Student: The target is a cupin domain-containing protein, with this sequence: MSEQALTHTFARDRQRGIPNSDLPFLLWKNRLPEDARAGEAACRLFERNGWTGTWVYTVFPFWHFHTKGHEVLACVSGHAVIGFGGDSGITAKIEVGDVCIVPAGVGHKRISASTDFRMAGGYPPGQDGDINHPGDLADHVIEDALAQVALPTTDPVTGEAWTAWLR

The starting minibinder is: QEELTDESLEEALKEFSPNRLKIMKYVAMVDYPEVFEGVKESDFESAEDYARTMIKRAFELAREKGEAGLFQEFVRHMQKVGNQ

Predicted structure:
């Protein structure tokens, strides 16, 4: 099936101070419906499918991670190279239509981007994209916060029941 | 959407936590490094005052470059994230 996500699980990056996650990062190339390839349209799609706190912006050019939410990111303009999982993680070329699911804890940063690069983002209900740099929080605070983050219940693009992170 | 002016930026920055100011300053430093040249943090009464000043200078430069809209989006995004 062409809907298979590229997946990658990132072990904790102790050197960089990025917790990462046992849940896999997911990347689908060219997954947004054509009518959702604009910032507001992508945000409306996520909201119809139960994801909240949506925004349109770039990705920050420094390592950061979220402890209070899982995140959908979808490219709606331009292109970028984004790092995931810290220095030992991967880099991915992100183009319009691509969709990522970034588990809480997984580090990410913009390495390079076109000037018109934009992503639409969002979170499952009750979750958010708190911004943390490596080293900002003690390890036990991070671990406790990550343990509280519930799995998504729906796919942000299709609206179907979330099955990607079966445990 | 409320328009971001010099006055509204000043008021918004007063409401941001030190951690949020650090993140905003870092983005400004990466995207507008020239406003940081020759400016020492030690010349300010606090790290927060330094951050607020440098973010404001980055906003002014963004406006001069015709990039005010992107900087406004950044500020609004920071207002939405976390405990907005």
């Amino acid at each position: 099936m062409s809907e298979q996500a590229l997946t990658h699980t990132f072990a904790r990056d102790r050197q960089r101070g990025i917790p990462n996650s046992d849940l896999p990062f997911l990347l689908w190339k060219n997954r947004l419906p054509e009518d959702a390839r604009a910032g507001e349209a992508a945000c409306r799609l996520f909201e119809r499918n139960g994801w909240t706190g949506t925004w349109v912006y770039t990705v920050f050019p420094f390592w950061h991670f979220h402890t209070k939410g899982h995140e959908v990111l979808a490219c709606v303009s331009g292109h970028a190279v984004i790092g995931f999982g810290g220095d030992s993680g991967i880099t991915a070329k992100i183009e319009v239509g691509d969709v990522c699911i970034v588990p809480a804890g997984v580090g990410h940063k913009r390495i390079s981007a076109s000037t018109d690069f934009r992503m639409a983002g969002g979170y499952p209900p009750g979750q958010d994209g708190d911004i943390n740099h490596p080293g900002d929080l003690a390890d036990h605070v991070i671990e406790d916060a990550l343990a509280q983050v519930a799995l998504p219940t729906t796919d942000p693009v299709t609206g179907e029941a979330w099955t990607a992170w079966l445990r | 959407q409320e328009e971001l002016t010099d006055e509204s930026l000043e008021e918004a920055l007063k409401e941001f936590s030190p951690n949020r100011l650090k993140i905003m300053k870092y983005v400004a430093m990466v995207d507008y490094p020239e406003v940081f040249e020759g400016v020492k943090e030690s010349d300010f009464e606090s790290a927060e005052d330094y951050a607020r000043t440098m973010i404001k200078r980055a906003f002014e430069l963004a406006r001069e470059k015709g990039e005010a809209g992107l900087f406004q989006e950044f500020v609004r995004h920071m207002q939405k994230v976390g405990n907005q």

Tutor: All structures and outcomes here are computed, and none has been checked by experiment.

Student: The first step is I23L, in binder helix 2, where isoleucine packs against target F62 and I131. True or false: the variant is predicted to bind less tightly than the start.

Tutor: False; predicted binding is roughly equal. Leucine touches the same residues, though the salt bridge from binder K22 to target D136 disappears. Either greasy shape seems to fit, and the start remains our reference.

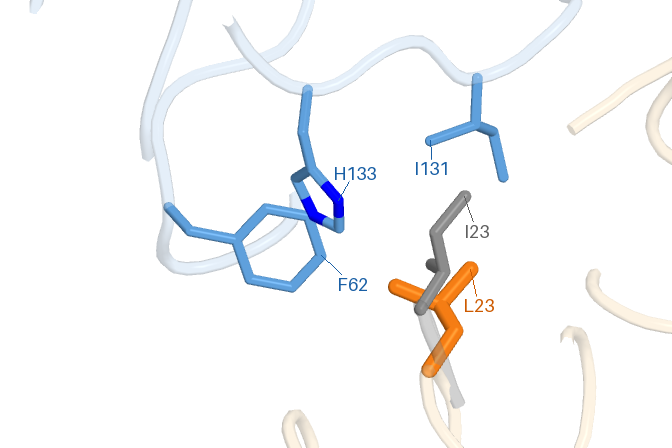
I23L beside target F62, I131 and H133, with the old side chain gray, the new one orange and target residues blue. Dashes in these pictures mark polar contacts in a single prediction; only those that persist from model to model count as bonds in the text.

Student: Binder L70, in helix 4, only grazes target Y57 and R118. Is L70W predicted to be the better binder?

Tutor: No, predicted far worse. The variant has no reliable docking position, so we cannot read its contacts. Tryptophan may be too bulky here.

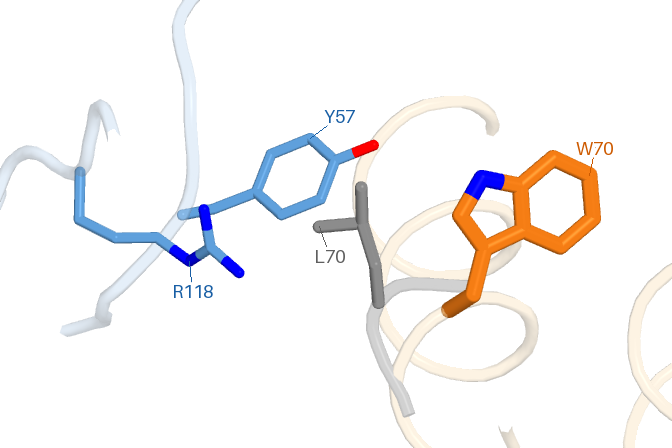
L70W overlaid on the reference pose, near target Y57 and R118.

Student: Binder K80, also in helix 4, hydrogen-bonds to the backbone of target T54. Would swapping the reference for K80N improve our hit?

Tutor: No, it is a predicted setback, again without a trustworthy pose. Perhaps the shorter, uncharged asparagine cannot stand in for lysine.

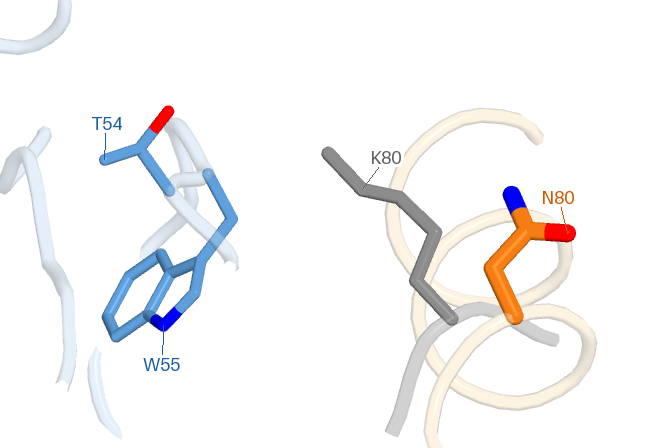
K80N overlaid on the reference pose, near target T54 and W55.

Student: In helix 4, binder E73 rests against target Y57 and forms a salt bridge with R118. True or false: E73V weakens predicted binding.

Tutor: False; it is about equal, and we keep the reference. Valine makes no lasting contact, and the binder shifts. Binder K22 and H77 gain hydrogen bonds to the backbone of target I131 and T54, respectively, and binder Y26 meets I131. These may offset the lost bridge.

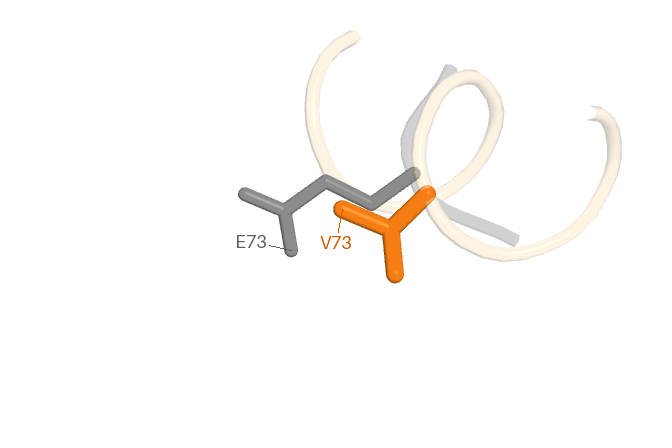
E73V in the variant's pose, with no target residue close enough to draw.

Student: Binder G82, in the loop after helix 4, brushes target D128. Is G82N expected to bind better?

Tutor: No, predicted worse. Asparagine finds no stable partner, and the pose moves, bringing binder Y26 against target I131. Glycine's flexibility may matter, but the contacts do not explain the decline.

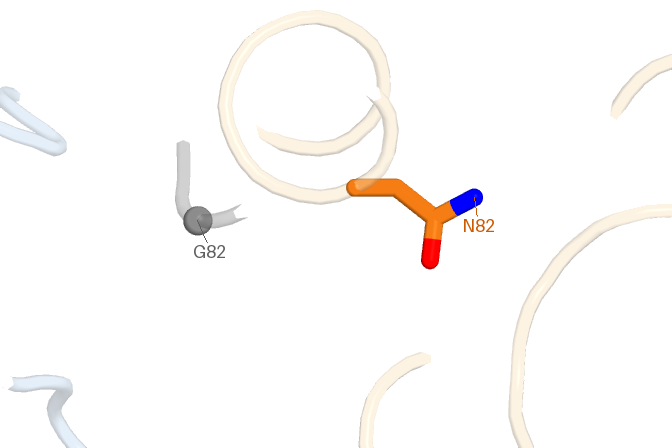
G82N in the variant's pose, with no target residue in range.

Student: In helix 2, binder V27 lies against target F60 and F62. Would V27I improve our hit?

Tutor: No, it is probably a setback in the prediction. The binder shifts, and isoleucine touches target Y57 and F60 but not F62. Space may be too tight for an extra carbon.

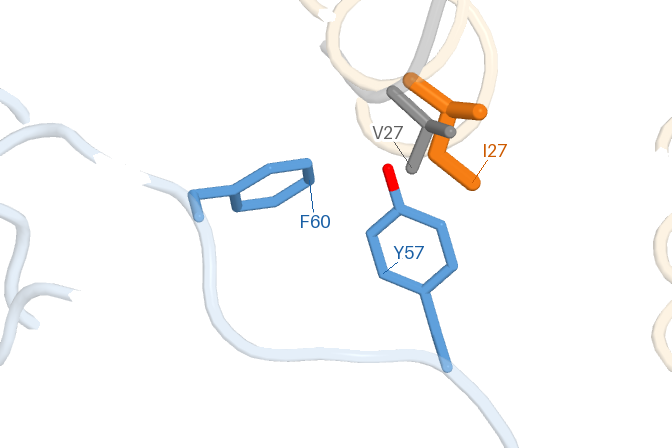
V27I in the variant's pose, with target Y57 and F60.

Student: V27S replaces the same valine, between target F60 and F62. True or false: it is predicted to bind less tightly.

Tutor: False; it is predicted to bind more tightly, and becomes the reference. Serine touches only F62. Together with the isoleucine result, this suggests that a small side chain lets the helix settle against the target's aromatic loop.

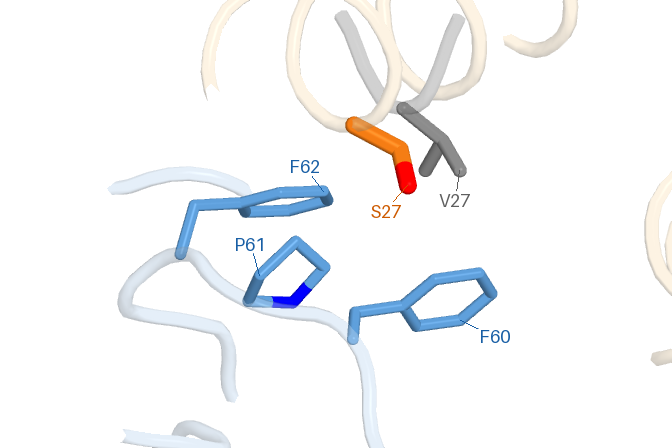
V27S beside target F60, P61 and F62.

Student: Binder H77, in helix 4, now nestles against target W55, Y57 and F60. Is H77I predicted to be better?

Tutor: No, predicted far worse. Isoleucine keeps only Y57. Binder L70 gains packing on target Y57 and R118, but binder E73 loses its salt bridge to R118. A branched side chain seems a poor substitute for a flat ring among these aromatics.

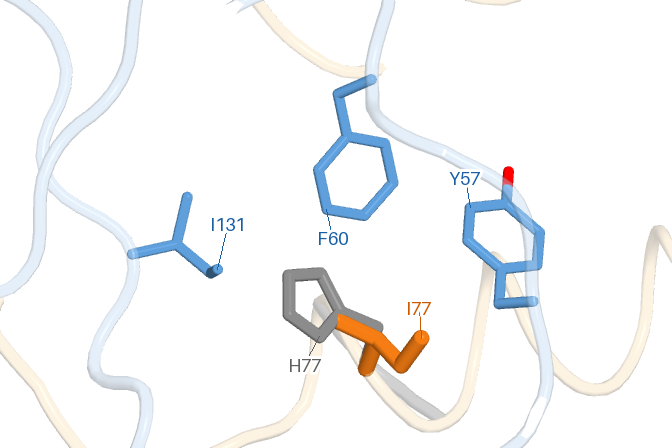
H77I in the variant's pose, with target Y57, F60 and I131.

Student: In this reference, binder K80 only skims target T54 and W55. Would K80P be an improvement?

Tutor: No, a large predicted setback. Proline holds no contact, and the binder docks differently. Lacking a backbone NH, proline may distort the end of helix 4. Since asparagine also fared poorly, lysine's length or charge may count as well.

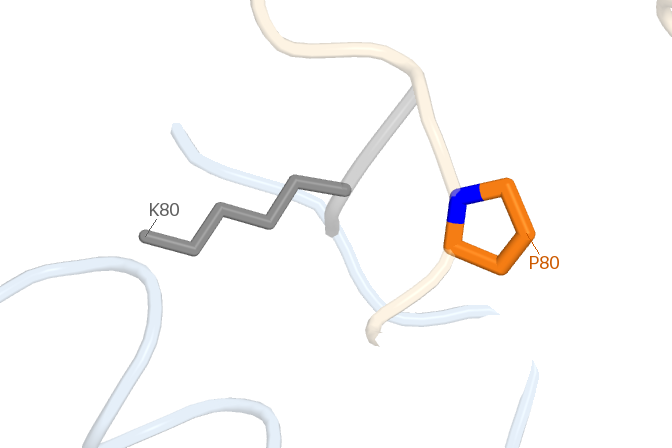
K80P in the variant's pose, with no target residue near enough to show.

Student: Binder L70 now has just a glancing contact with target R118. True or false: L70F lowers predicted binding.

Tutor: True, and by a lot. As with tryptophan, no dependable pose emerges. Large rings may crowd the interface or disturb the binder's own packing.

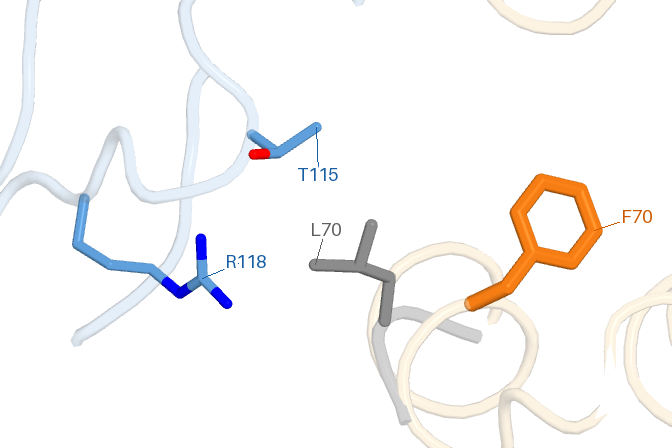
L70F overlaid on the reference pose, near target T115 and R118.

Student: Binder Y26, in helix 2, leans on target F62 and H133. Is Y26V predicted to be the better binder?

Tutor: No, predicted comparable, so the reference stands. Valine keeps F62 but not H133, and binder I23 loses touch with F62. A smaller nonpolar group apparently suffices.

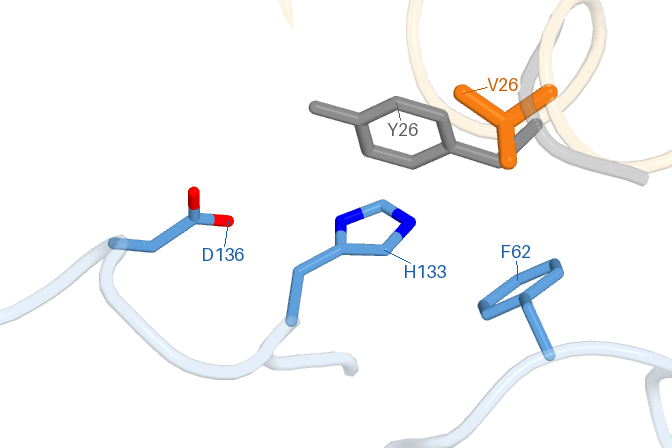
Y26V with target F62, H133 and D136.

Student: Further along helix 2, binder V30 presses on target P61. Would V30G improve our hit?

Tutor: Yes, a large predicted improvement, and it joins V27S in the reference. Glycine hardly reaches P61, but binder D31 now packs against it, while binder M78 leaves target I131. Glycine usually destabilizes helices, so I infer that removing the side chain relieves enough crowding at P61 to outweigh that cost.

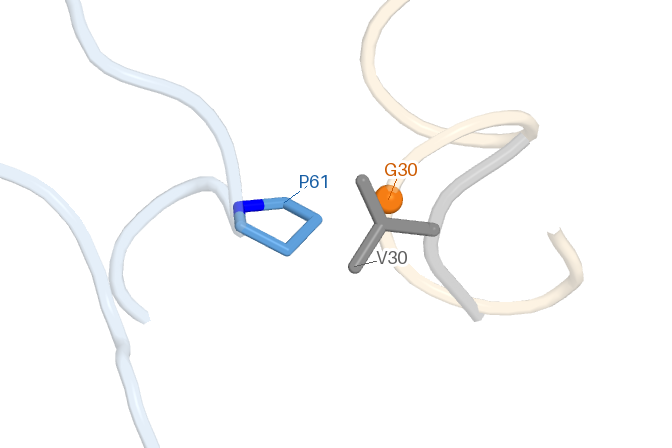
V30G beside target P61.

Student: Binder Y26 still sits against target F62 and H133. True or false: Y26D is expected to bind less tightly.

Tutor: True, predicted binding is weaker. Aspartate keeps F62 and hydrogen-bonds to H133. Binder K22 and I23 gain target H133 and F60, respectively, while binder S27 and H77 lose target F62 and F60. Valine was tolerated, so charge is a likelier problem than size, with greasy F62 and acidic D136 nearby on the target.

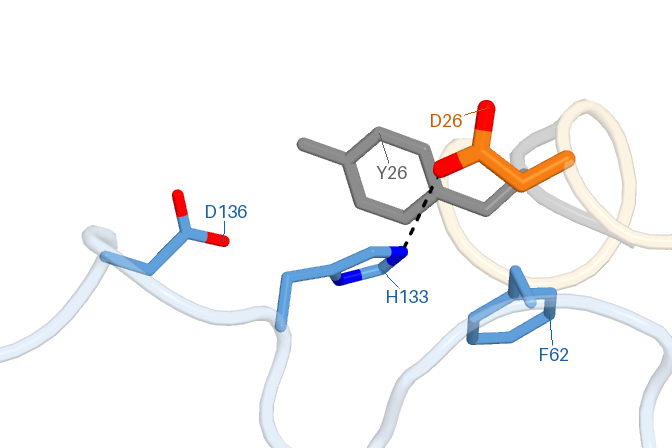
Y26D with target F62, H133 and D136.

Student: Binder H77 still contacts target W55, Y57 and F60. Is H77F predicted to be better?

Tutor: No, predicted comparable, and histidine stays. Phenylalanine preserves all those contacts, as isoleucine did not, which suggests that the flat ring matters more than histidine's nitrogens.

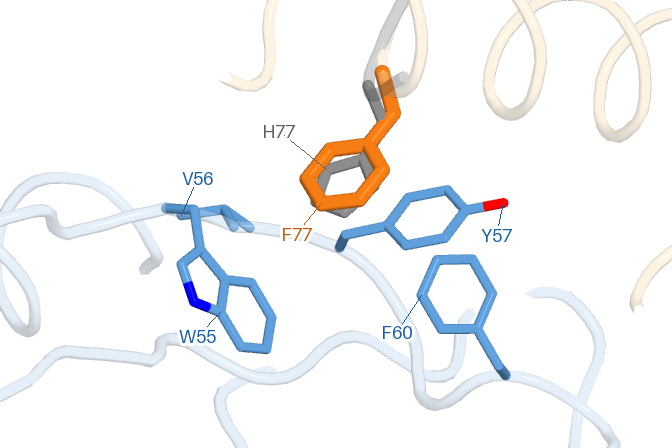
H77F among target W55, V56, Y57 and F60.

Student: Binder Q84, at the end of the terminal loop, has no consistent target contact. Would Q84D improve our hit?

Tutor: No, the prediction makes it a lateral change, and it is not kept. Aspartate finds no partner either, so its charge probably has little to act on.

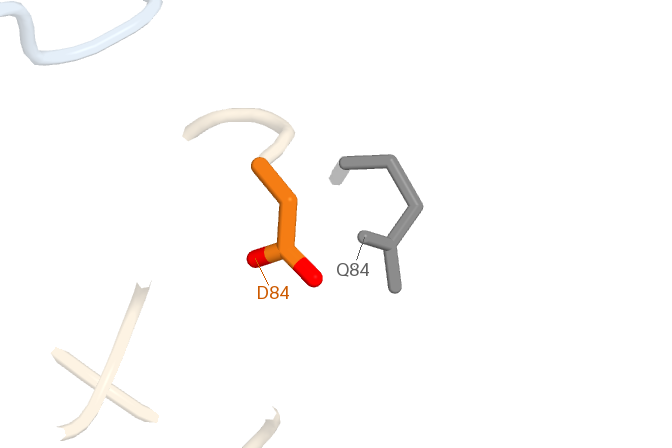
Q84D, with no target residue close enough to draw.

Student: Which design comes out best?

Tutor: The one carrying V27S and V30G, which is predicted to bind far better than the start, with a confidently modelled interface. Its sequence is: QEELTDESLEEALKEFSPNRLKIMKYSAMGDYPEVFEGVKESDFESAEDYARTMIKRAFELAREKGEAGLFQEFVRHMQKVGNQ

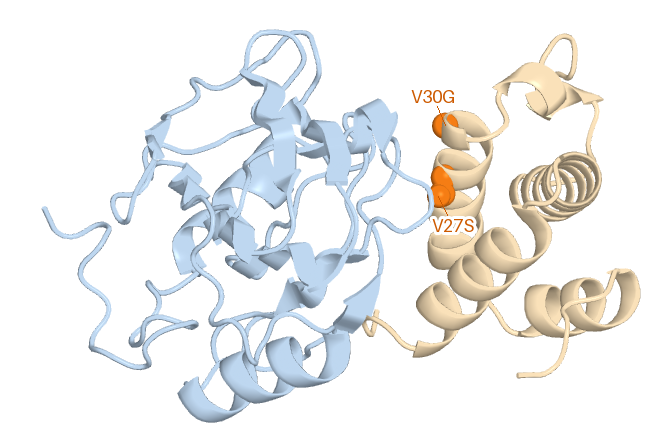
The final complex, with the target pale blue, the binder pale orange and the changed positions as orange spheres.

Student: What does this target want from a binder?

Tutor: The predictions favor two helices fitted around its aromatic residues. On binder helix 4, position 77 suits a flat ring, histidine or phenylalanine, against target W55, Y57 and F60. Binder F74 and M78 add nonpolar packing on target Y57 and F60, respectively.

On helix 2, the predictions favor very small residues facing target P61 and F62: serine at 27 and glycine at 30. Binder position 23, against target I131, accepts isoleucine or leucine, and 26, against target F62, accepts tyrosine or valine.

Salt bridges join binder K22, D31 and E73 to target D136, R110 and R118, respectively. Those from K22 and E73 can each be lost at little predicted cost, while D31 is untested.

The predictions argue against large rings at binder position 70, aspartate at 26, isoleucine at 77 and probably at 27, asparagine or proline at 80, and asparagine at 82. Both gains come from trimming side chains that face the target's F60 to F62 loop, so look for crowding there before adding contacts.